How does a small protein grip a surface that mixes oily side chains with exposed charge? The site here offers methionines and tryptophans, a loop carrying a tyrosine, and a helical stretch rich in glutamate and glutamine. A binder has to cover the greasy parts without leaving the polar groups short of partners.

The target is an SRPBCC domain-containing protein from a Leptospiraceae bacterium, and the binder is a nanobody of 118 residues. All the structures and binding effects described here come from computation, and none has been measured.

Target sequence: MNRNLRFEKQFRRSPEEAYRWFSDPARLERWFFPVHWCVTNIVFEDRPGGRFEVHLRPANGGPYAQESSATMQSENIKHASNDGMSVLGRIREADYGKRLSFSWRWRGPMEHWPETMVQIDFERIDTGCLVIVNQGLFESAEQEEAHVQGWNEAFVHLKDEGVID

Starting nanobody: QVQLVESGGGLVQAGGSLRLSCAASGSILLIGAIGWYRQAPGKERELVAAIDRLSGGTYYADSVKGRFTISRDNAKNTVYLQMNSLKPEDTAVYYCAAQSMFSSKRYWGQGTQVTVSS

Backbone model:
């Protein structure tokens, strides 16, 4: 069964500023990651055919590090690069302040999930911008649910930045 | 939805061994790591051991290093905690917990009692 996700978020920014929050690597590094992961590098070549890459490593000590004060506090924290995961894709549409679309394929432990497409529309509204995110097609409910969880956690970071409601 | 069922608890003499099992079902591909917590009467719950589902990397609390071993059987979607050289201080309710791969959501089993007599 083919599945898609959709989010609508109100940005307190113009469509052009909202677009930069999705296309500027420096901005993306501040919010575009799920819980338990940190961004190590982002490539976003904002043009049709450009590269889209998000490279992640486990956050310091992994998902249980916050539970063990003795281990986490006593040593230098390090993560092997082979513990990471990545999203790779290509920009398909880059219509500044209006639409951004790109492919999305995992490398690393999630390589078995098929490629999806992300489309982000930016619509001017009285209070700023309505941002509409669509992603699909997902092959399974589990793939869809994982992406919904990841987006929701990323949006929490973006809310903490004061960018969305 | 993820469900976790623990088994293998019981009464054991100091110096003995027990093996706990945590069987996972439901949306198991969302699980990033599985861990064992314990809570003794009057104490805070503490993380004992964890295993990353994808890489197989492990973590142990200092109090159990060298005595406890966490392992997995991916074909059965089950995580084990082998507890050797048990001490009365290990007496607690042991809980299996699954951490979501991409969110702060955590799923808990109902717990299994481990009692170590002197």
């Amino acid at each position: 069964m083919n599945r898609n996700l959709r989010f609508e978020k109100q940005f307190r920014r113009s469509p052009e500023e909202a677009y930069r929050w999705f296309s500027d690597p420096a901005r993306l590094e501040r919010w575009f990651f799920p819980v338990h992961w940190c961004v190590t590098n982002i490539v976003f070549e904002d043009r049709p055919g450009g590269r889209f890459e998000v490279h992640l490593r486990p956050a310091n000590g992994g998902p249980y590090a916050q539970e063990s004060s003795a281990t986490m506090q006593s040593e230098n924290i390090k993560h092997a690069s082979n513990d990471g995961m990545s999203v790779l894709g290509r920009i398909r549409e880059a219509d500044y302040g209006k639409r951004l679309s790109f492919s999305w394929r995992w490398r690393g432990p999630m390589e078995h999930w098929p490629e999806t497409m992300v489309q982000i529309d930016f619509e001017r509204i009285d209070t700023g911008c309505l941002v509409i995110v669509n992603q699909g097609l997902f092959e399974s409910a589990e793939q869809e649910e994982a992406h919904v969880q990841g987006w929701n956690e990323a949006f929490v970071h973006l809310k903490d930045e004061g960018v969305i409601d | 939805q993820v469900q976790l069922v623990e088994s293998g608890g019981g009464l054991v003499q100091a110096g003995g061994s027990l093996r706990l099992s945590c069987a996972a079902s439901g949306s198991i591909l969302l699980i990033g790591a599985i861990g064992w917590y314990r809570q003794a009467p009057g104490k805070e719950r503490e993380l004992v051991a964890a295993i990353d589902r994808l890489s197989g990397g492990t973590y142990y609390a200092d109090s159990v290093k060298g005595r406890f071993t966490i392992s997995r059987d991916n074909a059965k979607n089950t995580v084990y905690l082998q507890m050797n050289s048990l001490k009365p201080e290990d007496t607690a309710v042991y809980y299996c917990a699954a951490q979501s791969m991409f969110s702060s959501k955590r799923y808990w089993g109902q717990g299994t009692q481990v009692t170590v007599s002197s």

Residues are numbered straight along each chain, with no antibody numbering scheme. In the starting model, the nanobody's CDR1 loop lies against the target's helical residues E142, E145 and A146. CDR3 reaches both the hydrophobic patch around the target's W106 and its polar Q149 and E153, while CDR2 and framework residues gather around the target's Y64. Each trial makes one swap in the running best, which at first is the starting design.

The first trial is S103V, in CDR3. The serine hydrogen-bonds to the target's Q149, rests against Q149 and E153, and bonds to H36 through its backbone. The swap is predicted to be very harmful, and the serine stays. With valine, the model no longer finds a convincing way to dock the nanobody, so there are no new contacts to read. A likely reason is that a branched, oily side chain fits badly where a small hydroxyl sat among polar neighbours.

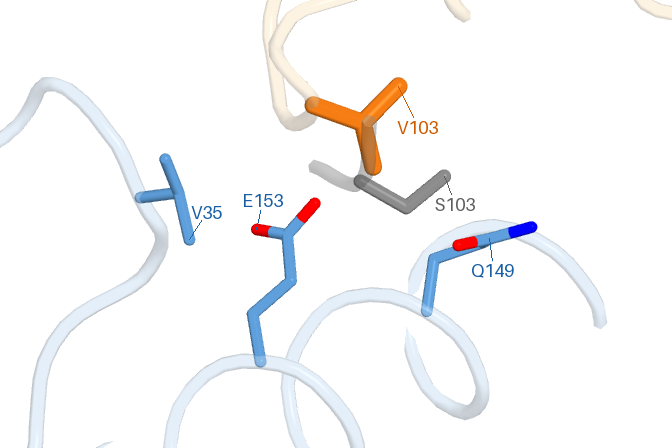
S103V near the target's V35, Q149 and E153, with the old side chain in gray, the new one in orange and target residues in blue. Throughout, dashed lines are the polar contacts of just the one model drawn; a bond that most other predictions lack is treated as absent in the text.

Next comes I34F, at the end of CDR1, where the isoleucine only grazes the target's Y64. This is predicted to be harmless but no gain, and it is not kept. Phenylalanine makes just as little contact with Y64, and the binder's S27 slips off the target's E142. The extra bulk apparently has no target surface within useful reach.

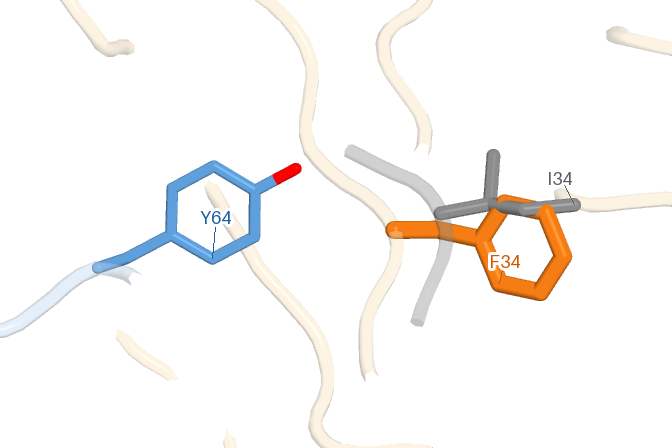
I34F beside the target's Y64.

F102W changes the CDR3 residue that sits in the hydrophobic patch. The phenylalanine lies against the target's P34, M85, W106, W113 and A146, and its backbone pairs with that of V35. Tryptophan is predicted to be helpful, and this design becomes the running best. The new ring keeps M85, W106, W113 and A146 and adds M110, although the P34 contact and the bond to V35 drop away. The broader indole probably fills this methionine- and tryptophan-lined hollow more completely.

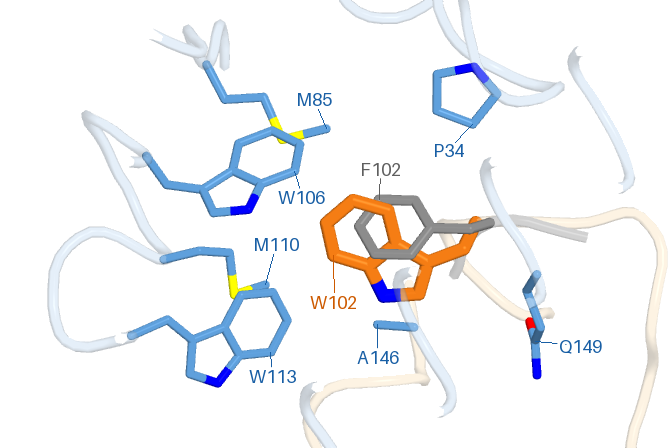
F102W among the target's P34, M85, W106, M110, W113, A146 and Q149.

Back in CDR1, the next trial is L29S. The leucine leans on the target's W113 and E142, and its backbone hydrogen-bonds to E142. The swap is predicted to be helpful and joins W102 in the running best. Serine keeps the backbone bond, adds a side-chain hydrogen bond to E142, and touches M110 in place of W113. Further off, the binder's Y37 and M101 pick up the target's E67 and M85, respectively, while its Q99 eases away from H36. A hydroxyl can satisfy a carboxylate as leucine cannot, which plausibly outweighs the lost greasy contact.

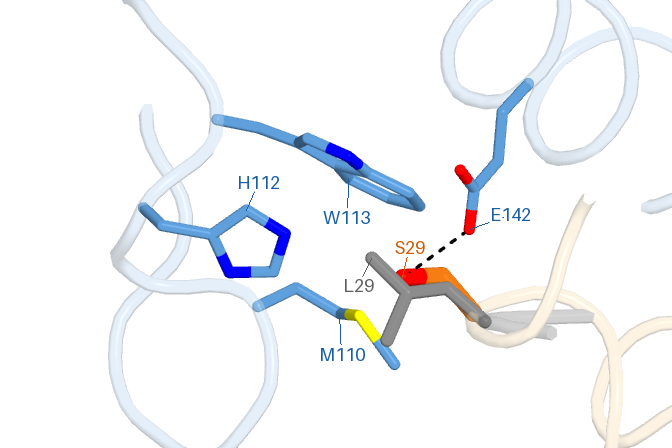
L29S with the target's M110, H112, W113 and E142.

S27Y falls in the same loop, at a serine whose only contact is the target's E142. The change is predicted to be very helpful, so the running best now carries Y27, S29 and W102. The tyrosine spreads across the target's A141, E142 and E145, and the binder's Q1 now touches E145 and hydrogen-bonds to it. Glutamates have nonpolar stems beneath their charged tips, and together with an alanine these seem to make a good bed for a flat ring.

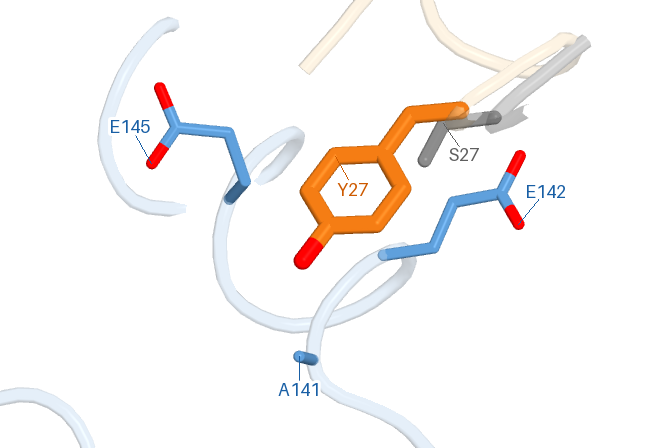
S27Y against the target's A141, E142 and E145.

In CDR2, Y59V replaces a tyrosine that contacts the target's Y64, M72 and I77. The predicted effect is neutral, and the running best is unchanged. Valine holds on to M72 and touches S74, but gives up Y64 and I77. Elsewhere, the binder's S29 and K65 gain contacts, while its Q1 loses the bond to the target's E145 and its L47 leaves E67. Either these changes cancel or the ring contributes less than its contacts suggest.

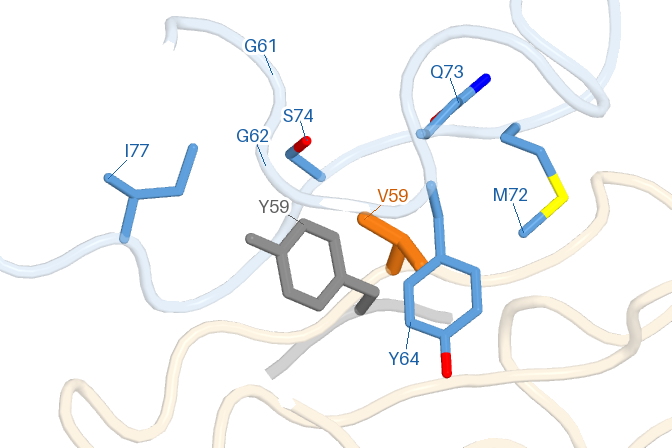
Y59V near the target's Y64, M72, S74 and I77.

S55N, also in CDR2, alters a serine that just brushes the target's H79. It is predicted to be harmless, with no real benefit, and is set aside. Asparagine does find a hydrogen bond to the target's D83. At the edge of an interface, such a bond may be worth little more than the bonds to water it replaces.

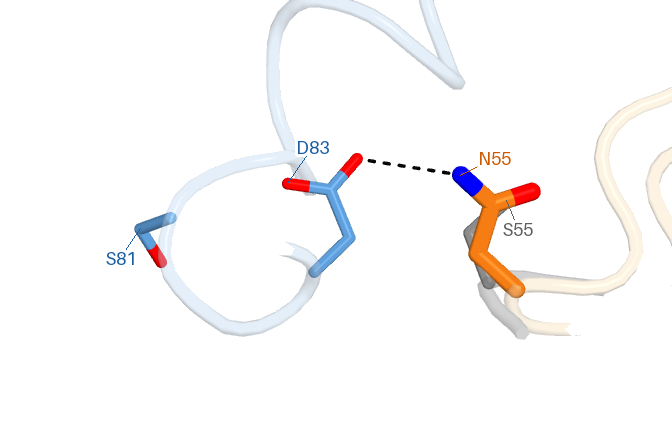
S55N beside the target's S81 and D83.

Y107P moves to the base of CDR3, where the tyrosine hydrogen-bonds to the target's Q149. Here the prediction is strongly harmful, and the tyrosine is retained. Proline makes no lasting contact with the target. The binder's S100 also loses its bond to Q149 and its L30 comes off E145, which small gains at the target's H36 do not appear to offset. Proline both removes the hydroxyl and restricts the backbone, so the damage could come from the missing bond, a distorted loop or both.

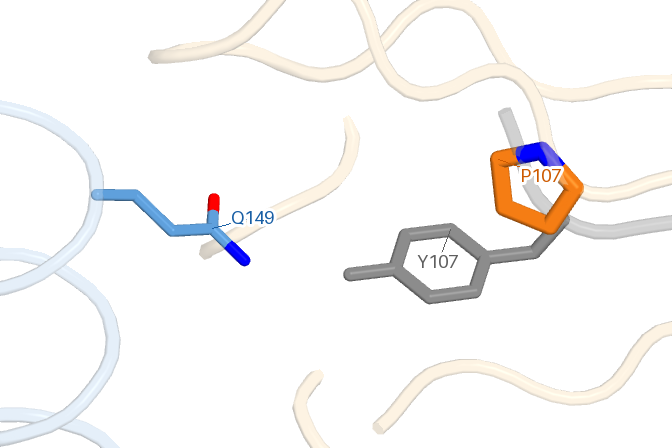
Y107P and the target's Q149.

Its neighbour is the subject of R106F. The binder's arginine forms a salt bridge with the target's E67. This swap is predicted to be harmful and is dropped. Phenylalanine settles against the target's Y64 and E67, but the salt bridge is gone, and the binder's Y37 and L47 lose their hydrogen bond and packing with E67, respectively. The ring seems a poor substitute for a positive charge opposite this acid.

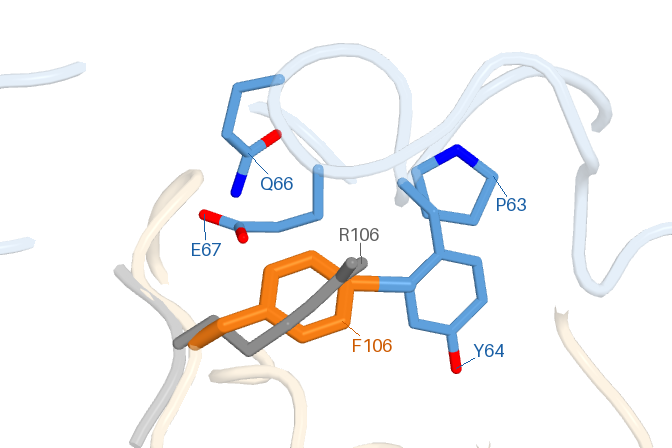
R106F near the target's P63, Y64, Q66 and E67.

I34V returns to the isoleucine that skims the target's Y64, this time with a smaller side chain. The swap is predicted to be neutral, so isoleucine remains. Valine is in similarly faint contact with Y64. Since neither growing nor shrinking this residue matters much, the position probably has little direct role in binding.

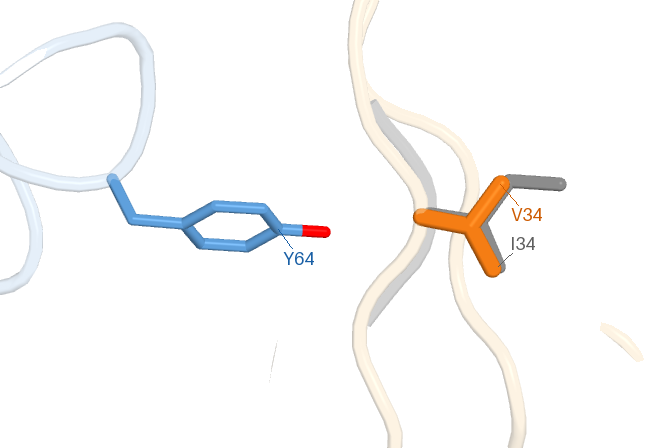
I34V beside the target's Y64.

Y27Q puts a flexible amide in place of the ring that covers the target's A141, E142 and E145. It is predicted to be very harmful, and Y27 stays. Glutamine touches only E142, the binder's Q1 lets go of E145, and its L47 loses the target's M72. This resembles the position when it held serine, and suggests that the broad face of the ring is what counts, with length and polarity alone falling short.

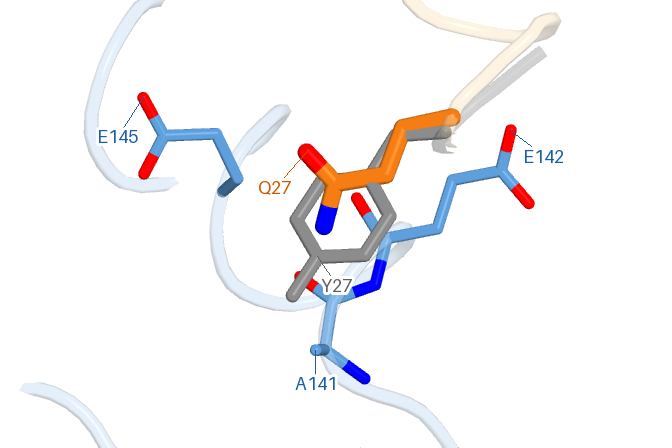
Y27Q against the target's A141, E142 and E145.

Next door, I28W changes a residue that meets the target only through a backbone hydrogen bond to E142. Tryptophan is predicted to be harmful and is not adopted. The backbone bond survives, the indole adds no target contact, and the small shifts elsewhere also appear in neutral trials. The contacts do not explain the loss, though a bulky ring might disturb the way CDR1 folds against the nanobody itself.

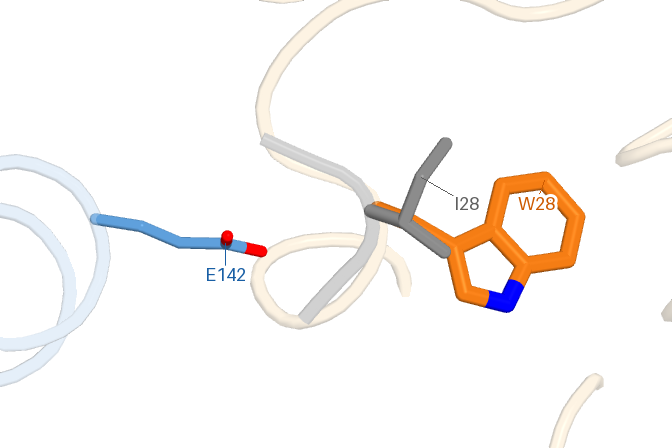
I28W next to the target's E142.

G57N adds a side chain to a CDR2 glycine that has no consistent contact with the target. The result is predicted to be harmless without being helpful, and the glycine is kept. Asparagine rests on the target's I77 and hydrogen-bonds to the backbone of K78, while the binder's L54 gains the target's W37. These peripheral contacts may only repay the cost of shedding water or of losing glycine's backbone freedom.

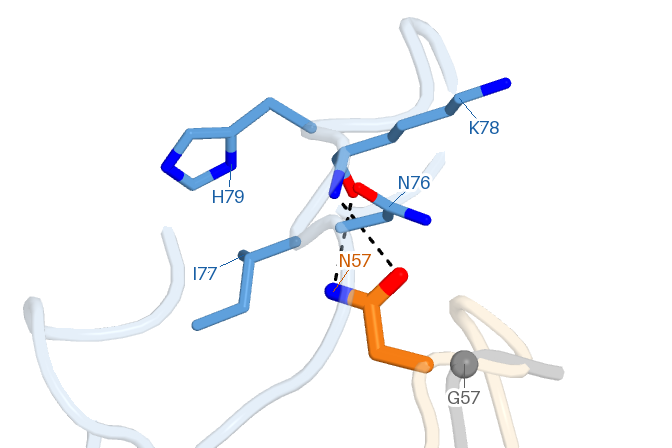
G57N along the target's N76, I77, K78 and H79.

S55R revisits the serine at the fringe of the target's H79. The prediction is neutral, leaving the running best as it is. Arginine lies against the target's P58 and D83 but forms no salt bridge. As with asparagine, reaching D83 brings no clear reward, probably because this spot remains open to solvent.

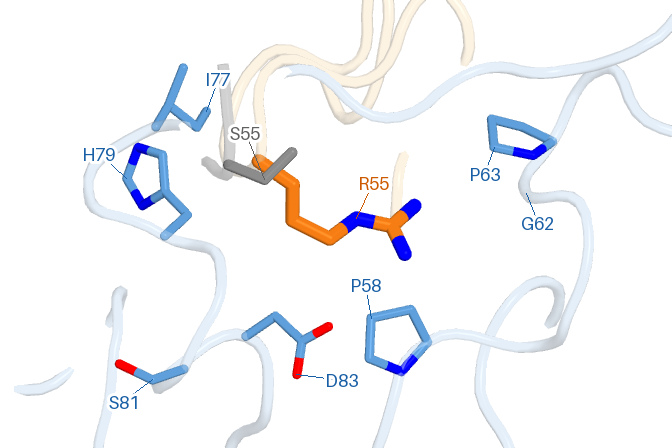
S55R near the target's P58, H79, S81 and D83.

S103N tries a polar replacement for the CDR3 serine, which in the running best bonds to the target's Q149 and nestles against Q149 and E153. The swap is predicted to be very harmful and is discarded. Asparagine still hydrogen-bonds to Q149, but the close packing is lost and the nanobody shifts on the target. The binder's Q1, A33 and Y37 lose interactions with the target's E145, Y64 and E67, respectively. Oily valine and polar asparagine both fare badly here and both are larger than serine, so limited room is the simplest explanation.

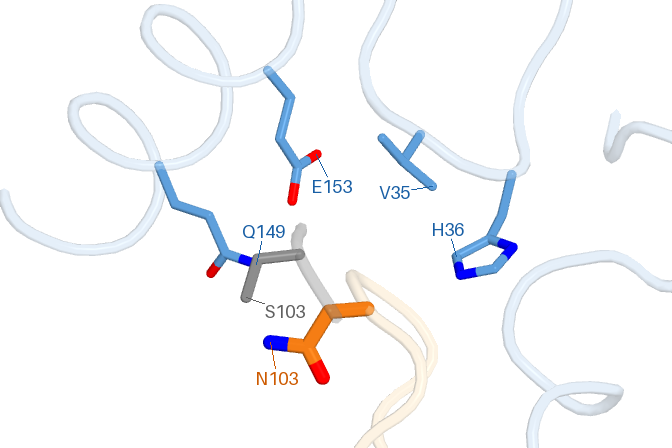
S103N among the target's V35, H36, Q149 and E153.

The best design overall carries S27Y, L29S and F102W. It is predicted to bind far better than the starting nanobody, and its interface is modelled with confidence.

Final nanobody: QVQLVESGGGLVQAGGSLRLSCAASGYISLIGAIGWYRQAPGKERELVAAIDRLSGGTYYADSVKGRFTISRDNAKNTVYLQMNSLKPEDTAVYYCAAQSMWSSKRYWGQGTQVTVSS

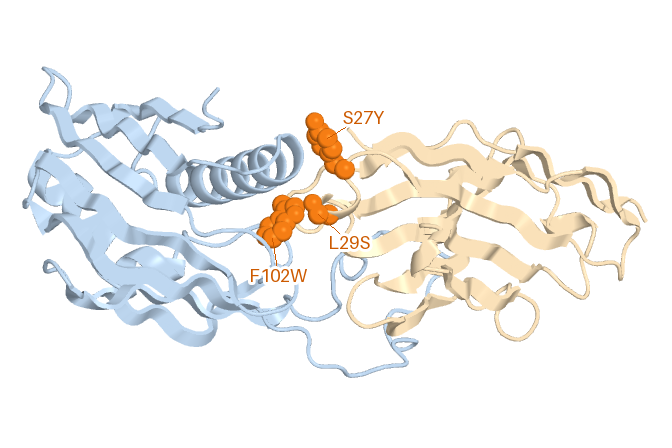
The final complex, with the target in pale blue, the nanobody in pale orange and the side chains changed by S27Y, L29S and F102W as orange spheres.

For this target, the predictions favor a binder anchored through CDR1 and CDR3. They favor a large aromatic at binder position 102, in the patch formed by the target's M85, W106, M110 and W113, and a tyrosine ring at position 27, across its A141, E142 and E145. The polar groups on the target are best met by a small hydroxyl at position 29 for E142, serine at 103 and tyrosine at 107 for Q149, and a positive charge at 106 for E67.

The things to avoid are added bulk at binder positions 103 and 28, proline at 107, and trading away the ring at 27 or the charge at 106. Positions 34, 55, 57 and 59 tolerate the swaps tried, but none of those swaps is predicted to strengthen binding, even where it adds a hydrogen bond.